# Mutating a minibinder against a WYL domain-containing protein

The target surface covered by this binder combines hydrophobic helix side chains, an exposed strand edge bearing lysines, and a neighbouring stretch with glutamine, tyrosine and arginine. It belongs to a WYL domain-containing protein from Riemerella anatipestifer. All structures and outcomes here are predicted by a model; none comes from an experiment.

Target sequence: MLNSAIFLSSLNTDMLLPRFVLPETRKNTGLEHFHSISQAIEKHLEVNISYFDYSTEKIKIKTIQPYLLKQKDFKWYVLAVDNSTPEIQFKSYALERIGEITTGKKFKSQVIDFQTPYRDALGMFTNGEAERIILQYDHRDGHYLKANPLHNSQKVVSEDDKTITFEFFVKPNEDLLMELMKRSWSVKIIEPTSLKCKMISLWKDALNRNLS

Starting binder: SKEEDEKLFYEALKEIFLKRQRRGAKDIFIAFSDEEGDTVTVDFTVNKNDLPDAEEFAKKVKEKYSSSKNISVEVVNPGKNDPDYVTIRATLKR

Predicted complex (target, then binder):
């Protein structure tokens, strides 16, 4: 049996850090499931999970067929088939939202393209079609984006002493909206108009919420 | 020995994982498979821009662990439909 999960988790252990190093200490819950899920993937075993549904605030029991693990922004997800929703080829399940896990029967694996849906996504949401997005940031924040690109499609298309303008080719879903919120005071949306209108609505809601 | 090959395999996996982390890659897919208990395969898939030297790196790792005939490390295409990704496949024959 491969202990890859234990080995991978040991790569995040900073046992020999000097006192002057302050590592990020955000709790990364769900790692207790990493080993069980890795084994189920390796052996093609179904898993029964208790899963917290944020929208209903209830725990749901799900049987899933796990295929691979994905890390995004220091969080772990399992990509799996859920046969109760056959219209959807696969779903992502955050390990931190899993309560209990038990293994089930062996399943016959399918050929599934897991990578393409994420190529043009900023995060874990894969809904929407990628499109050309032009964002203008003030000069200071533009330099931060140059140093830490938001996506592999990021390009500088113009720059002057006041602003830096970038082009992206990404899915304009919730992950992009949340990213635009991070630097709301310095970003101007040039294209597309639909994204601009959506963000103006969100910024109006945010303002109104805080005026009272 | 079998135990020595497994230890070297874990060291190779660690080296591959740390390589992408050192490059600042924040997005990785990891797949595990066991072919009838005879071989264990671990696939690390990342965007090519996050690991542009993947072929050279895989060659170096393969050479470093060449003392074990049961370990292989190679670059593979994760699928014909996605030229933007690269996969490093590490395999241990038990």

The 94-residue binder lays its first helix against the target and pairs its first strand with the exposed edge. Each candidate is built from, and compared with, the best design so far, called the current lead.

## Phenylalanine 17 to histidine

The binder's Phe17, in the first helix, rests on target Leu11. What happens with histidine there?

Result: The candidate comes out behind in the prediction and has no reliable placement on the target. A more polar ring probably suits the leucine less well.

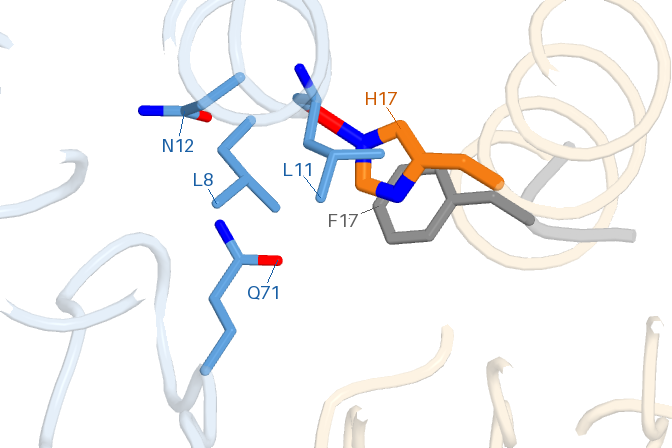
Phenylalanine 17 to histidine, with the old side chain gray, the new one orange, and target Leu8, Leu11, Asn12 and Gln71 blue. Here and below, any dashes link polar atoms that lie close in one sampled model; only those that persist from model to model count as bonds in the text.

## Leucine 13 to tryptophan, phenylalanine 17 to tyrosine, phenylalanine 32 to asparagine

The binder's helical Leu13 and Phe17 touch target Phe7 and Leu11 respectively, while its first-strand Phe32 meets target Leu2, Ser4 and Ile41. How do these mutations fare together?

Result: A predicted loss, with the binding position left uncertain. Crowding or added polarity may disturb hydrophobic packing, but no single mutation can be blamed.

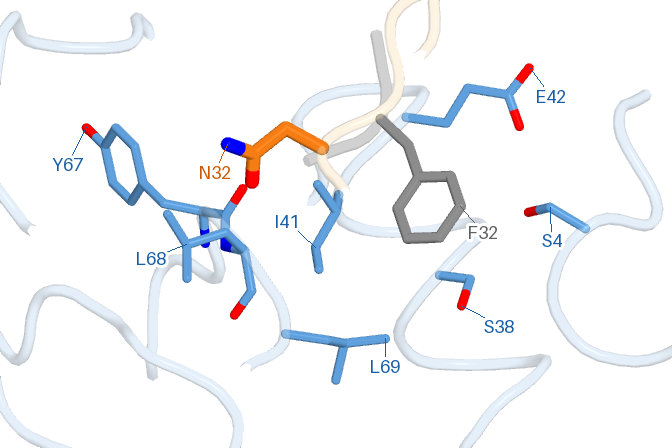
Phenylalanine 32 to asparagine, overlaid on the earlier pose near target Ser4, Ile41, Glu42 and Leu69.

## Phenylalanine 9 to histidine

Phe9, in the binder's first helix, only grazes target Leu2. What does histidine do here?

Result: This candidate is predicted to bind worse, and the model cannot place it with confidence. So faint an original contact does not explain the loss.

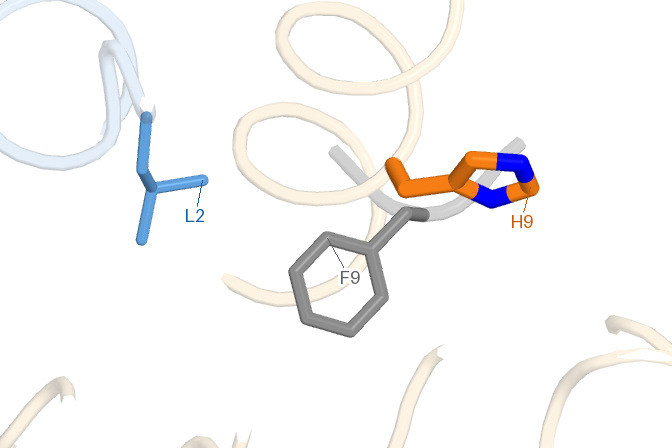
Phenylalanine 9 to histidine, beside target Leu2.

## Arginine 94 to tyrosine

The binder's last residue, Arg94, lies against target Met1. How does tyrosine compare?

Result: The mutation is predicted to be beneficial and is carried forward. Tyr94 merely brushes target Leu2, but the binder's Lys14 and Leu18 now reach target Leu16, so the benefit may be indirect.

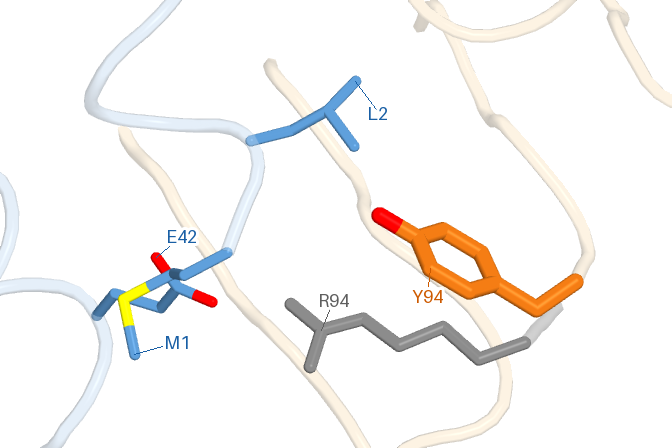
Arginine 94 to tyrosine, with target Met1, Leu2 and Glu42.

## Lysine 14 to serine

In the current lead, the helical Lys14 leans on target Leu16. What follows from shortening it to serine?

Result: The change is expected to reduce affinity, and no dependable pose emerges. Lysine's long carbon chain may supply packing that serine cannot.

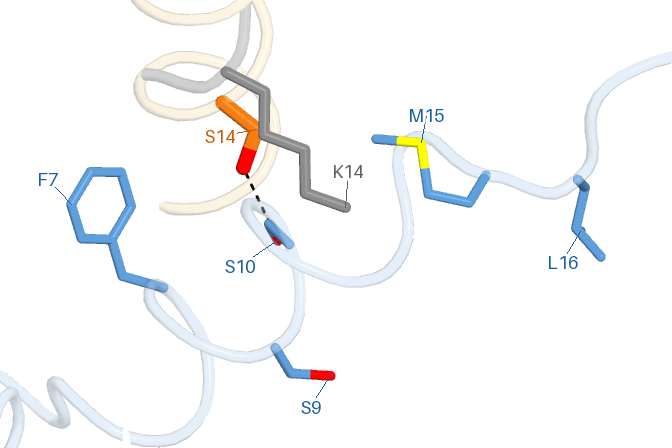
Lysine 14 to serine, with target Phe7, Met15 and Leu16.

## Glutamate 6 to phenylalanine

Glu6, early in the binder's first helix, has no lasting contact with the target. What is the effect of phenylalanine?

Result: The candidate falls far behind in the prediction, without a trustworthy placement. The contacts offer no explanation.

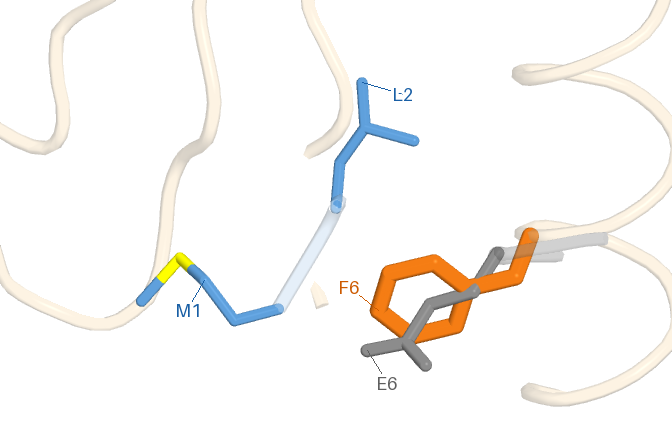
Glutamate 6 to phenylalanine, near target Met1 and Leu2.

## Asparagine 49 to tyrosine

The binder's loop residue Asn49 sits against target Asn152. How does the larger tyrosine fare?

Result: It is predicted to be deleterious. Tyr49 keeps that contact, and the binder's Asn81 gains a backbone hydrogen bond to target Thr116. However, the binder's Lys14 and Leu18 leave target Leu16, and its Phe32 leaves target Phe7, suggesting a shift that costs hydrophobic packing.

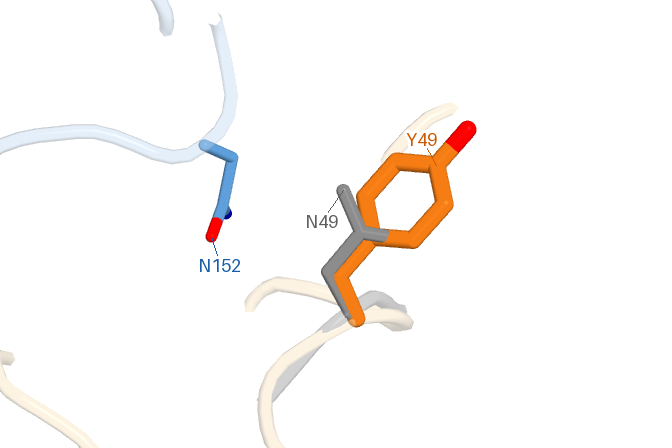
Asparagine 49 to tyrosine, beside target Asn152.

## Phenylalanine 32 to leucine

On the binder's first strand, Phe32 now touches target Phe7, Ser38, Ile41, Glu42 and Leu69. What changes with leucine?

Result: A predicted gain, and the candidate becomes the current lead. Leu32 nestles against target Ser4, Leu8, Ile41 and Glu42. The binder's Tyr10 and Lys14 reach target Phe7, and its Asp34 forms a salt bridge with target Lys43. A smaller hydrophobic side chain may let the neighbours settle differently.

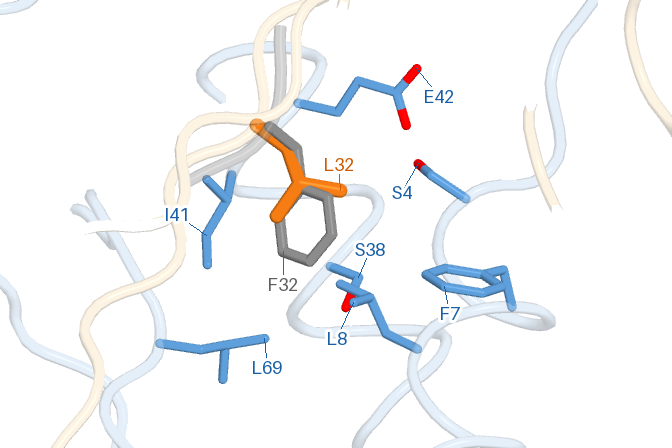
Phenylalanine 32 to leucine, among target Ser4, Phe7, Leu8, Ile41 and Glu42.

## Aspartate 27 to glutamate

Asp27 begins the binder's first strand and forms salt bridges with target Lys70 and Lys72. What does one extra carbon do?

Result: Glutamate is expected to enhance affinity and is kept. It lies against both lysines, though only the Lys70 bridge remains. The binder's Tyr10 and Lys14 add contacts with target Asn3 and Leu11 respectively, while its Asp34 loses the bridge to target Lys43. The longer chain plausibly improves packing while keeping a complementary charge.

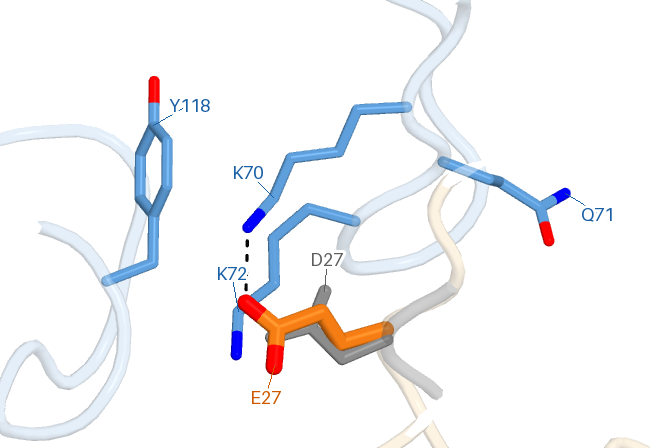
Aspartate 27 to glutamate, with target Lys70, Gln71 and Lys72.

## Glutamate 27 to arginine, phenylalanine 29 to valine, leucine 32 to serine

Along the binder's first strand, Glu27 meets the two target lysines, Phe29 covers target Leu68, Lys70, Leu79, Gln115 and Tyr118, and Leu32 touches the patch around target Ile41. What if all three change?

Result: The candidate is predicted to bind far worse, and its position is unresolved. Charge repulsion and lost hydrophobic bulk are likely causes, though their shares cannot be separated.

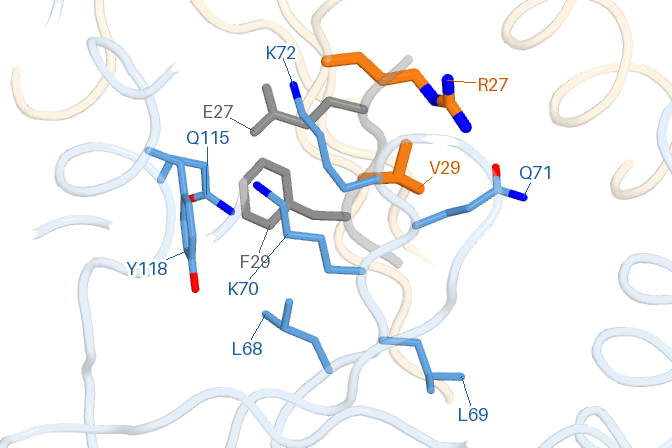
Phenylalanine 29 to valine and glutamate 27 to arginine, superimposed on the earlier pose near target Leu68, Lys70, Lys72 and Tyr118.

## Alanine 31 to tyrosine

Ala31, on the same binder strand, scarcely reaches target Leu68. How does tyrosine do in its place?

Result: It comes out ahead in the prediction and joins the current lead. The ring rests on target Leu68, and Tyr31 also hydrogen-bonds to target Gln115. These additions probably outweigh the binder contacts lost at target Leu2 and Leu11.

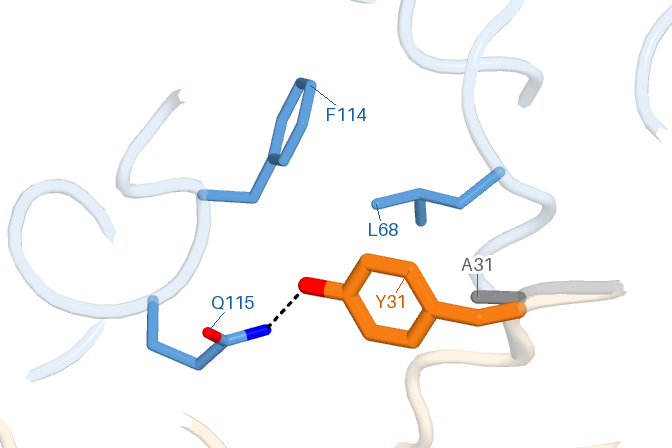
Alanine 31 to tyrosine, with target Leu68, Phe114 and Gln115.

## Tyrosine 10 to glutamine, arginine 20 to proline, aspartate 82 to lysine

In the binder's helix, Tyr10 covers target Leu2, Asn3 and Phe7 and bonds to the Asn3 backbone, while Arg20 hydrogen-bonds to target Gln71. The binder's loop residue Asp82 lies near the like-charged target Asp113. What is the combined effect?

Result: The combination is predicted to bind worse. Gln10 retains only target Phe7, and Pro20 has no stable contact. The binder's Lys82 and Gln21 gain hydrogen bonds to target Gln115 and Gln71 respectively. Lost packing or proline's strain on the helix may dominate, but neither is isolated.

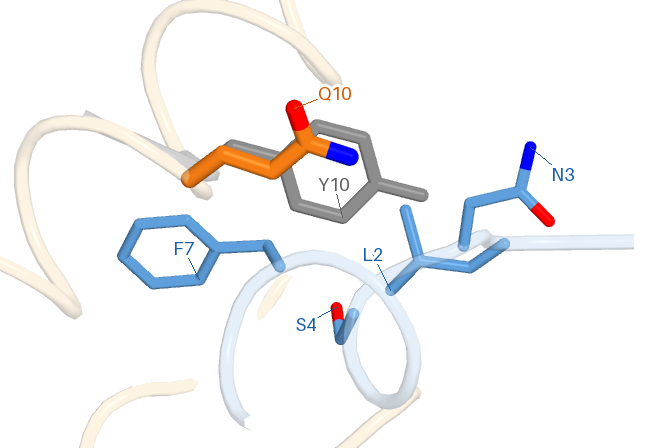
Tyrosine 10 to glutamine, with target Leu2, Asn3 and Phe7.

## Lysine 19 to glutamate, leucine 32 to phenylalanine, asparagine 81 to glycine

The binder's helical Lys19 and loop Asn81 make no consistent target contact, and its Leu32 now touches target Ser38. How does this trio compare?

Result: A predicted gain, so all three mutations are retained. Phe32 reaches target Leu8, Ser38, Ile41, Glu42 and Leu69, while Glu19 and Gly81 still lack steady contacts. Fuller packing may help, but leucine did better in the earlier single mutation, so phenylalanine cannot take the credit alone.

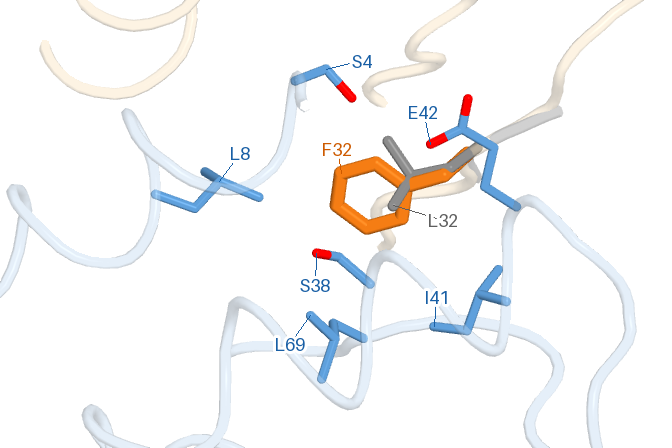
Leucine 32 to phenylalanine, among target Leu8, Ser38, Ile41, Glu42 and Leu69.

## Phenylalanine 17 to aspartate

The binder's helical Phe17 now lies against target Leu11, Gln71 and Trp76. What does aspartate do there?

Result: It is expected to reduce affinity sharply. Asp17 keeps only target Leu11, and the binder's Gln21 loses target Phe74. As the histidine result also suggests, this site seems to prefer a large nonpolar ring.

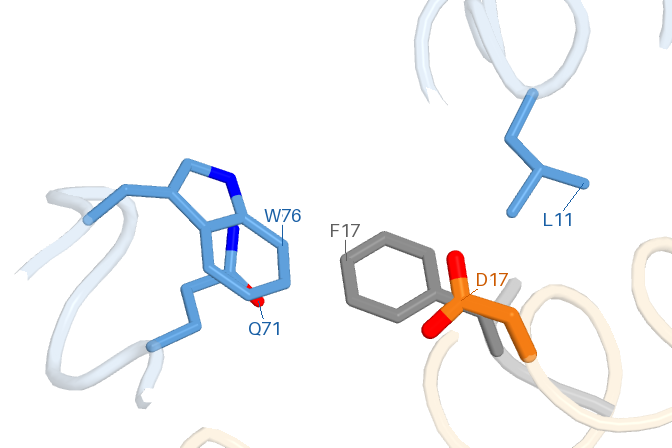
Phenylalanine 17 to aspartate, with target Leu11, Gln71 and Trp76.

## Tyrosine 85 to methionine

Tyr85, on the binder's fourth strand, rests on target Gln115 and Arg119. How does methionine compare?

Result: A large predicted loss. Met85 hardly touches target Gln115, and the binder's Phe29 and Thr45 lose target Leu79 and Gln115 respectively. The flat ring probably supports these long polar side chains better than a flexible chain does.

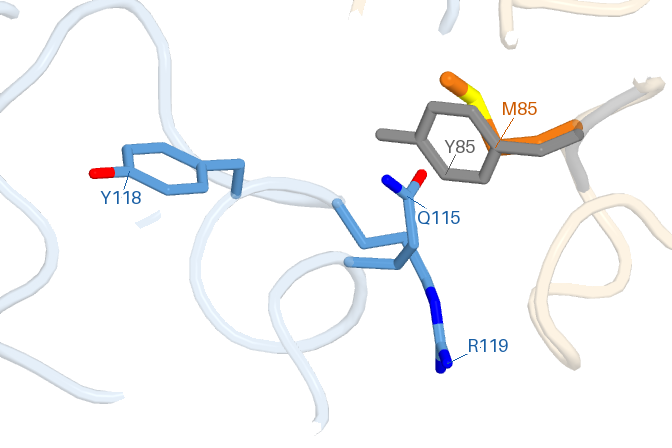
Tyrosine 85 to methionine, with target Gln115, Tyr118 and Arg119.

## The resulting design

The best design carries lysine 19 to glutamate, aspartate 27 to glutamate, alanine 31 to tyrosine, asparagine 81 to glycine and arginine 94 to tyrosine, with position 32 back at phenylalanine. It is predicted to bind far better than the start, through a confidently modelled interface.

Final binder: SKEEDEKLFYEALKEIFLERQRRGAKEIFIYFSDEEGDTVTVDFTVNKNDLPDAEEFAKKVKEKYSSSKNISVEVVNPGKGDPDYVTIRATLKY

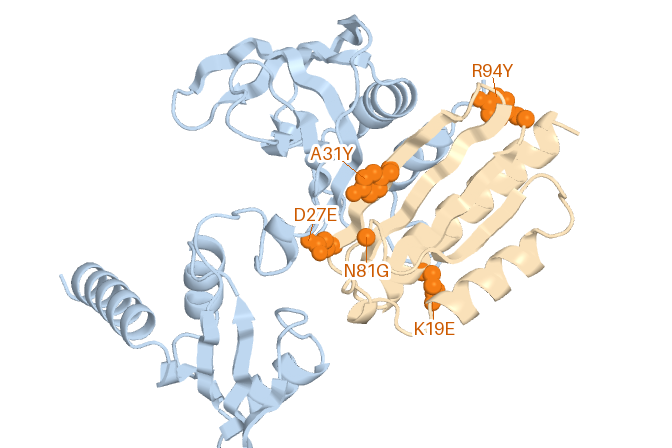
The whole final complex, with the target pale blue, the binder pale orange, and side chains that differ from the start as orange spheres.

## What does this target want from a binder?

The predictions favor a strand whose backbone, at binder positions 26, 28 and 30, pairs with target Asp73, Gln71 and Leu69. Along it, they favor glutamate at 27 facing the target lysines, phenylalanine at 29 and tyrosine at 31 over target Leu68, and leucine or phenylalanine at 32 by target Ile41.

In the favored design, the binder's Tyr10, Leu13, Lys14 and Phe17 cover target Phe7 and Leu11, and its Tyr85 supports target Gln115 and Arg119. Tyrosine is also preferred at binder position 94, for less clear reasons.

The predictions disfavor polar replacements at binder position 17, serine at 14, methionine at 85, and reversing the strand's charge while shrinking its hydrophobic residues. They also caution against phenylalanine at 6, histidine at 9 and tyrosine at 49, even though those positions make little direct contact.